The target was a transposase from the Terrabacteria group.

Target sequence: MHGRITVMSVRRKYPEELRERATRMAVEARREPERARGAIGRIAGELGVHPEALRTWVKKAEIDGGTRPGTTSQDAQRIRELEAENRELRRANEILRKASAYFALAELDRR

Starting binder sequence: SLSPEERRRRGLQALLAALREVLRRLRELLAAVQEAEGMDPGHKRRLAQSVRDTIASFEGIEADIERMLA

The predicted pose of the binder on its target:
Amino acid sequence: MHGRITVMSVRRKYPEELRERATRMAVEARREPERARGAIGRIAGELGVHPEALRTWVKKAEIDGGTRPGTTSQDAQRIRELEAENRELRRANEILRKASAYFALAELDRR
Amino acid sequence: SLSPEERRRRGLQALLAALREVLRRLRELLAAVQEAEGMDPGHKRRLAQSVRDTIASFEGIEADIERMLA
Repeated sequence: MHGRITVMSVRRKYPEELRERATRMAVEARREPERARGAIGRIAGELGVHPEALRTWVKKAEIDGGTRPGTTSQDAQRIRELEAENRELRRANEILRKASAYFALAELDRR
Repeated sequence: SLSPEERRRRGLQALLAALREVLRRLRELLAAVQEAEGMDPGHKRRLAQSVRDTIASFEGIEADIERMLA
């Protein structure tokens, strides 16, 4: 056992194909009342992934799929873009406010 | 050749044009924030208010520049 060997680690690097398969299986099982109970623990054990990692992946997938309330990944990205644009325009405001003050001071000196 | 007064006027006109373009972007940003889906209502209100405060600041600056050009 090499690399990230910790019993307490809930973060592991998994092949993307394994993560996607585990997530799909767990989301599908959770949609079926007869299979939903314990689905995360069962599927994590079957596929050799940490249950807390699978729980995180399932939560995100369910939000993105609309079966669970929350901010989707697409919406979160859009919100970050709006916040970045706001910061950019506030910086422009600071610059233009200083430029305007310069002209206002020069106008007073002309009187 | 441009007089000092004409150079100043051209500077103010350029500043006003730049400011108006930023105002246009800010108004588009406000609309986009108000229409955003999946944003917590409290967060949306705070971001929208930040944008509105910035718009009001620019509108004050715009008015000042317009008075200087009058």

All structures and binding outcomes here were predicted from models of the target–binder complex, and none was measured.

## Candidate 1

R25K with S57N was predicted to make the binder less potent than the template, the best design so far (initially the starting sequence). In the binder's first helix, Arg25 had formed salt bridges with target Glu85 and Glu88; in its second, Ser57 had hydrogen-bonded to target Asn93 and Arg97. Although both edits were conservative, the candidate could not be placed reliably, leaving the cause unclear.

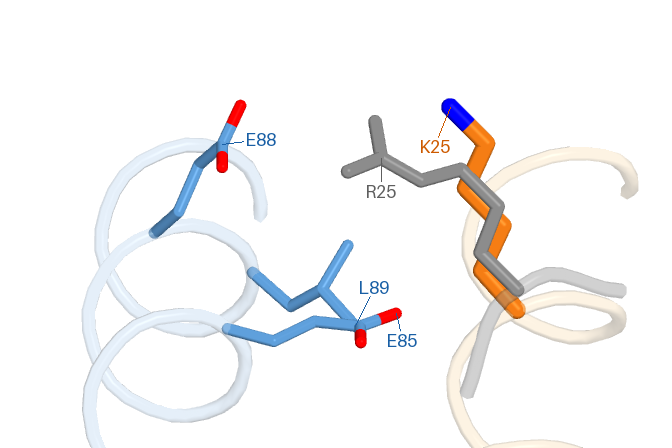
R25K beside target Glu85, Glu88 and Leu89, with the old side chain gray, the new one orange and target residues blue. The close-ups each come from a single predicted structure, whose polar contacts are dashed; a bond that most other predictions lack is treated as absent in the text.

## Candidate 2

For target binding, M39K, S57Y and F58V together were computed to be detrimental. The binder's loop residue Met39 had rested on target Ile79, and its Phe58 on target Asn93 and Leu96. The new contacts were uncertain, but a charge beside isoleucine or a bulky ring replacing serine may have fitted poorly.

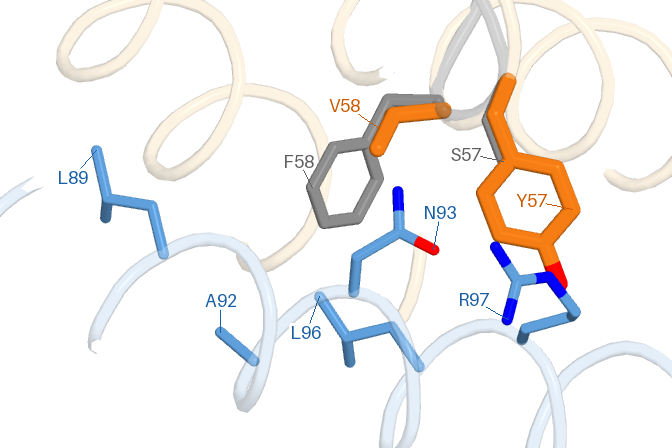
F58V and S57Y laid onto the template's pose, near target Asn93, Leu96 and Arg97.

## Candidate 3

Carrying L15V, R25M and H43N, the modelled complex appeared less stable than the template. Binder Leu15 had packed against target Ala99, Ser100 and Phe103, while binder His43 had hydrogen-bonded to target Glu83. Shorter replacements might have fallen short of those partners, though no dependable arrangement emerged to show it.

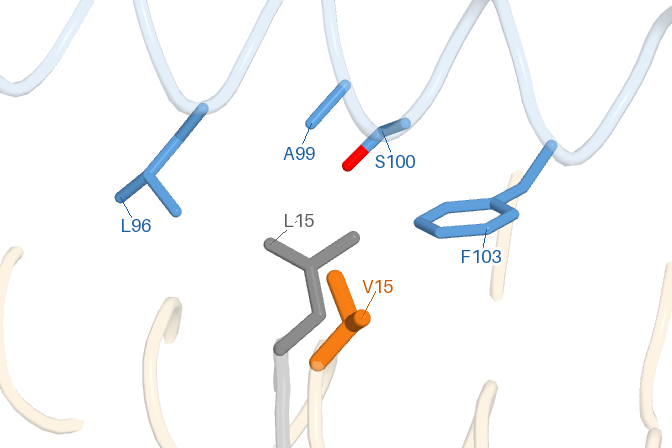
L15V beside target Leu96, Ala99, Ser100 and Phe103.

## Candidate 4

The edits were L15S, L26Y and E37L, and the predicted hold on the target was looser. The binding geometry was unresolved. Serine plausibly gave up the nonpolar packing of binder Leu15, and tyrosine may have crowded target Leu89, where binder Leu26 had rested. Glu37, in the binder's loop, had only grazed target Asp75.

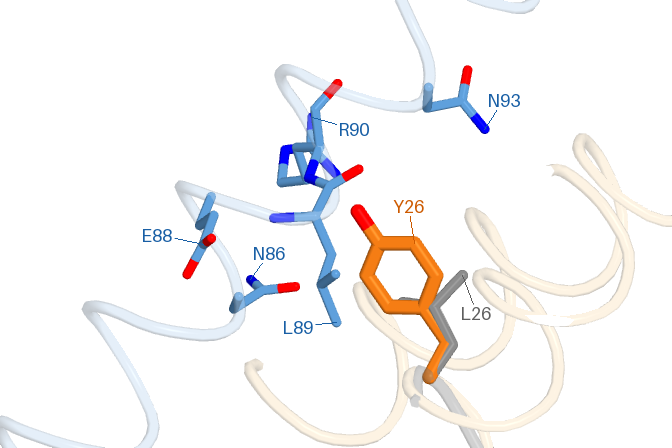
L26Y laid onto the template's pose, near target Asn86, Leu89 and Asn93.

## Candidate 5

R8P, R25A and E37K were expected to leave the binder less potent than the template. Binder Arg8 had formed a salt bridge with target Glu107 and lain against target Arg110. Proline could not pair with an acid and may have distorted the first helix, but this was an inference without a trustworthy structure.

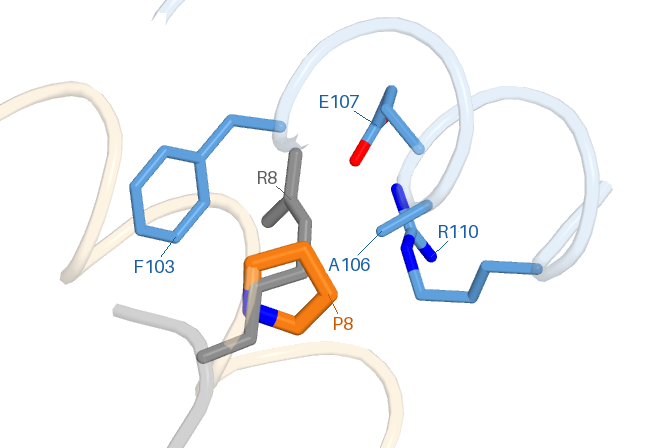
R8P beside target Phe103, Ala106, Glu107 and Arg110.

## Candidate 6

As far as predicted binding went, E5Y with L19V was detrimental. Binder Glu5 had only brushed target Arg110, as binder Leu19 had target Leu96. Such marginal contacts did not explain the result, and the new ones could not be assigned. The starting sequence remained the template.

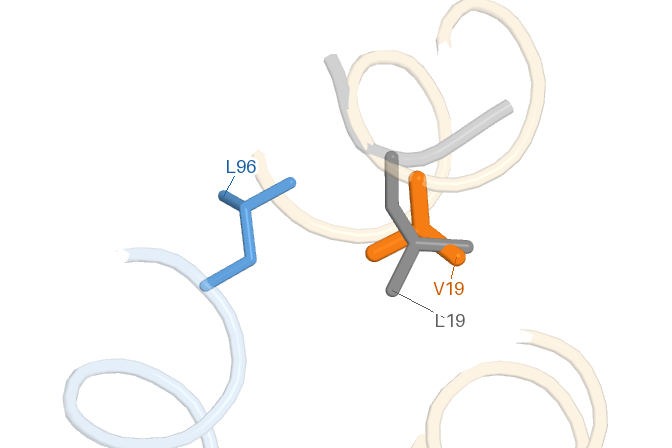
L19V beside target Leu96.

## Candidate 7

With L19T alone, the modelled complex appeared more stable than the template. Threonine, like leucine before it, hardly reached target Leu96, but binder Phe58 gained packing against target Ala92. A smaller residue may have let the neighbouring surfaces settle; the similarly sized valine had been tried only alongside E5Y. L19T was carried forward.

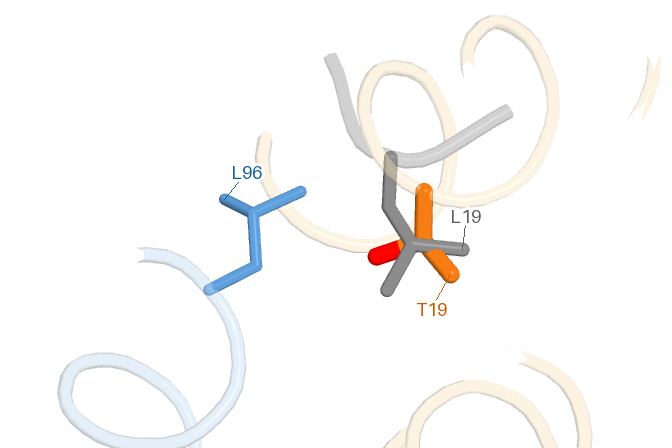
L19T beside target Leu96.

## Candidate 8

The edits were R25P and I61K, and the computed hold was far looser, with no well-defined binding mode. Proline may have disrupted the binder's first helix opposite target Leu89. Binder Ile61 had packed against target Arg97, so lysine could also have brought like charges together.

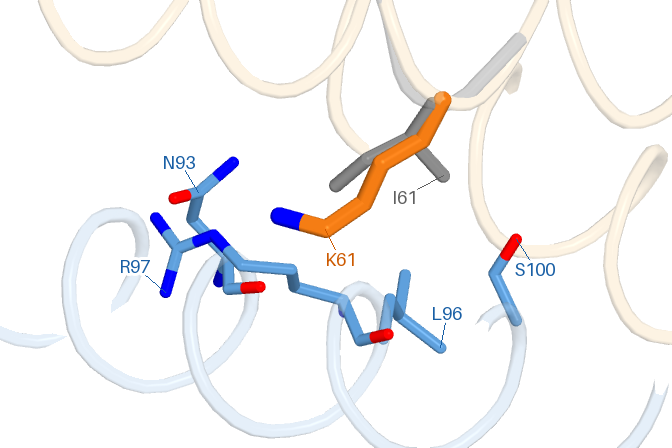
I61K laid onto the template's pose, near target Leu96, Arg97 and Ser100.

## Candidate 9

E5Y, L47H and I61R were predicted to render the binder much less potent. In this template, binder Glu5 had formed a salt bridge with target Arg110, and binder Leu47 had leaned on target Asn86. The candidate's placement was uncertain, but tyrosine removed the bridging charge, and arginine may have been repelled by target Arg97.

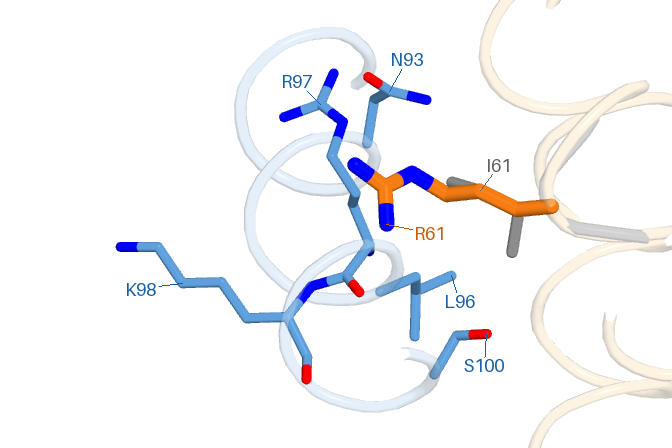
I61R laid onto the template's pose, near target Leu96, Arg97 and Lys98.

## Candidate 10

For target binding, L26S with E37M was computed to be highly beneficial. Binder Ser26 largely withdrew from target Leu89, while binder Met37 skimmed target Asp75 and Ile79 as glutamate had. Binder Leu29 now packed against target Leu89 and binder Ile61 against target Leu96, although binder Ser57 lost its hydrogen bond to target Arg97. Removing bulk at position 26 may have allowed a closer fit. Both edits entered the template.

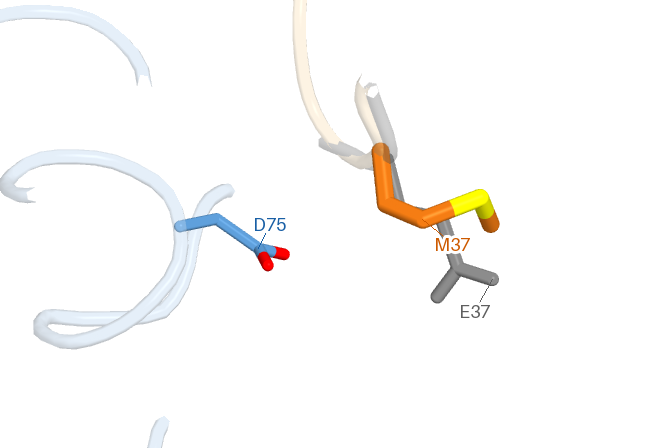
E37M beside target Asp75.

## Candidate 11

Carrying I65V, the modelled complex appeared about as stable as the template. Either side chain, late in the binder's second helix, made only glancing contact with target Ser100, which suggested a peripheral position. Binder Leu15 gained packing against target Leu96 without evident benefit, and the edit was not kept.

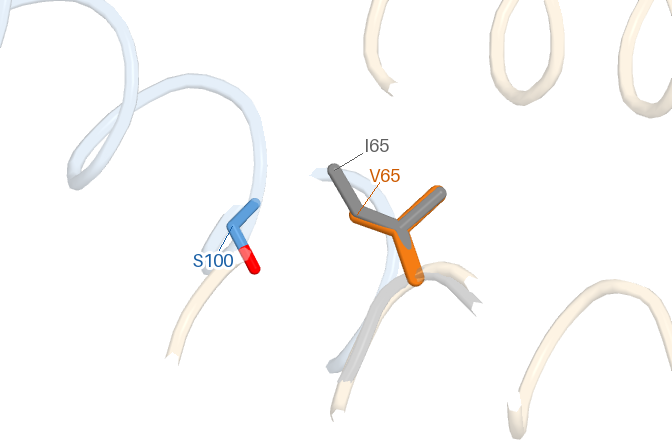
I65V beside target Ser100.

## Candidate 12

The edits were A18W and V33Y, and the predicted hold was neither appreciably tighter nor looser. Binder Ala18 had scarcely reached target Leu96, whereas tryptophan covered target Ala92, Ile95 and Leu96. Binder Tyr33 retained valine's packing against target Leu82 and hydrogen-bonded to its backbone. Among other shifts, however, binder His43 and Leu47 lost their contacts with target Glu83 and Asn86, respectively. Gains and losses apparently cancelled, and the template stood.

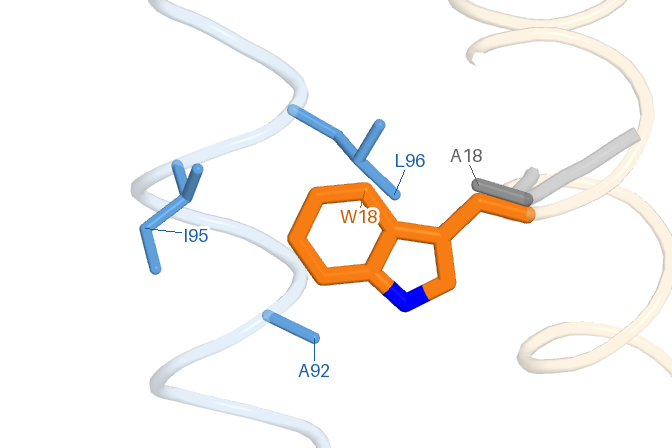
A18W beside target Ala92, Ile95 and Leu96.

## Candidate 13

M37E was expected to leave the binder about as potent as the template. Both residues lay at the fringe of target Asp75 and Ile79, although binder Ser50 lost its hydrogen bond to target Arg90. This reversal was not kept, but it pointed to L26S as the source of candidate 10's gain.

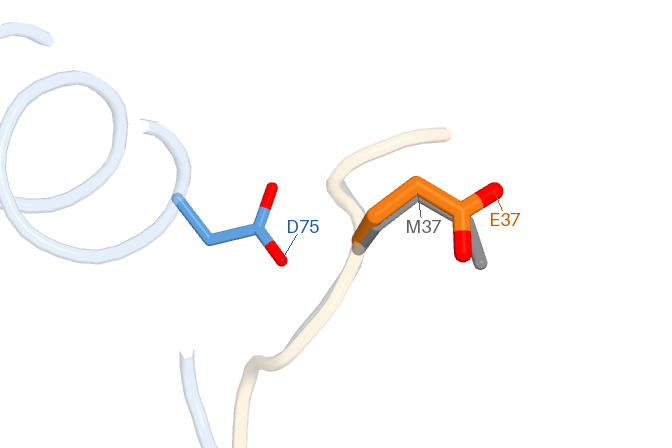
M37E beside target Asp75.

## Candidate 14

As far as predicted binding went, E5Y, R25Y and S26V were strongly detrimental. The candidate had no convincing placement. Binder Arg25 had lain against target Leu89, with binder Ser26 just within reach, so an aromatic ring and a branched valine may have crowded that spot. A contribution from E5Y could not be excluded.

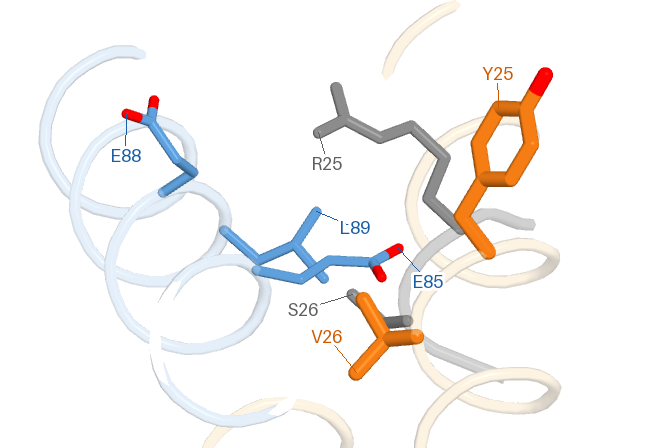
R25Y and S26V beside target Glu85, Glu88 and Leu89.

## Candidate 15

With D64L, the modelled complex appeared roughly as stable as the template. Leucine packed against target Ser100, which aspartate had merely brushed, but binder Arg8 lost a hydrogen bond to the backbone of target Phe103. Covering a small polar residue probably offered little, and the edit was set aside.

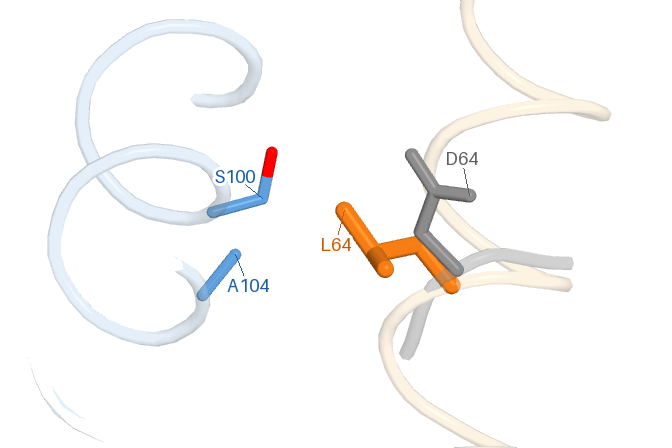
D64L beside target Ser100 and Ala104.

## Candidate 16

The edits were R25S, M37E and F58L, and the predicted hold was tighter. Binder Ser25 still met target Leu89 but lacked arginine's salt bridges. Binder Leu58 kept target Asn93 and released target Ala92 and Leu96; binder Val22 shifted onto these from target Leu89, and binder Leu15 also reached target Leu96. Binder Glu37 sat near the like-charged target Asp75, and binder Ser50 lost its bond to target Arg90.

Since M37E alone had been neutral, the gain probably came from repacking around R25S, F58L or both. All three edits were kept.

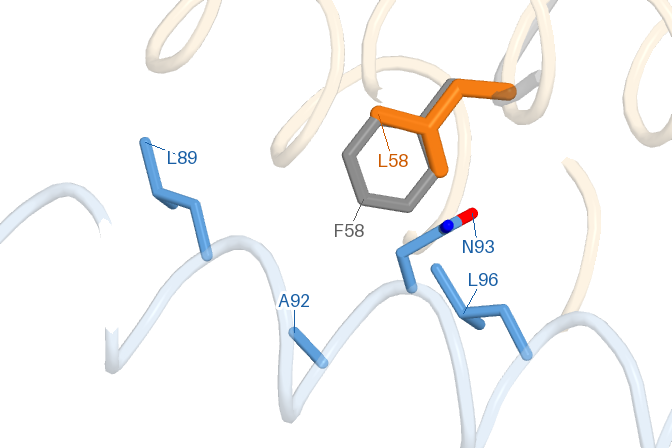
F58L beside target Leu89, Ala92, Asn93 and Leu96.

## The resulting design

Candidate 16 was the overall best, with far better predicted binding than the start, from which it differed by L19T, R25S, L26S and F58L.

Final binder sequence: SLSPEERRRRGLQALLAATREVLRSSRELLAAVQEAEGMDPGHKRRLAQSVRDTIASLEGIEADIERMLA

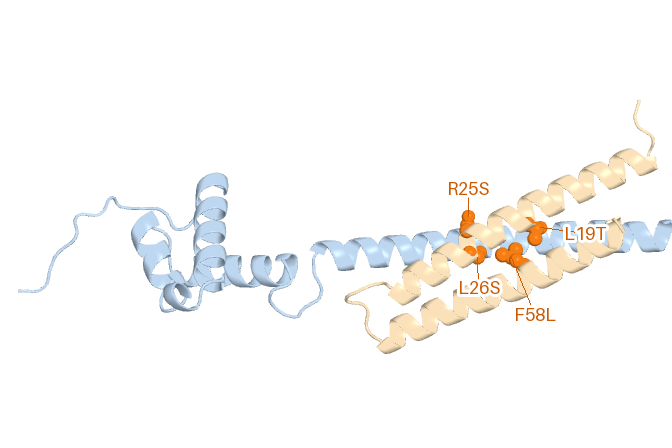
The final complex, with the target pale blue, the binder pale orange and side chains that differ from the start as orange spheres.

## What the predictions favored

The predictions favored a nonpolar binder face along the target helix: Leu12, Leu15, Val22, Leu29, Val33, Ile61 and Met68 covered a strip running from target Leu82 to Ala104. Binder Glu5 and Arg8 paired with target Arg110 and Glu107, while binder His43, Ser50 and Ser57 hydrogen-bonded to target Glu83, Asn86 and Asn93. These roles were read from the models and were not tested singly.

The clearest preferences were for small polar residues at binder positions 19 and 26. Ser25 and Leu58 were favored as a combination, and the salt bridges of binder Arg25 were dispensable.

Disfavored candidates carried proline in the first helix, positive charge at binder position 61, tyrosine at 5, shorter residues at 15, or added bulk at 26, always alongside other edits. Extra packing at 18 or 64 brought no net gain. Overall, the predictions favored preserving the nonpolar face while trimming bulk opposite target Leu89 to Leu96.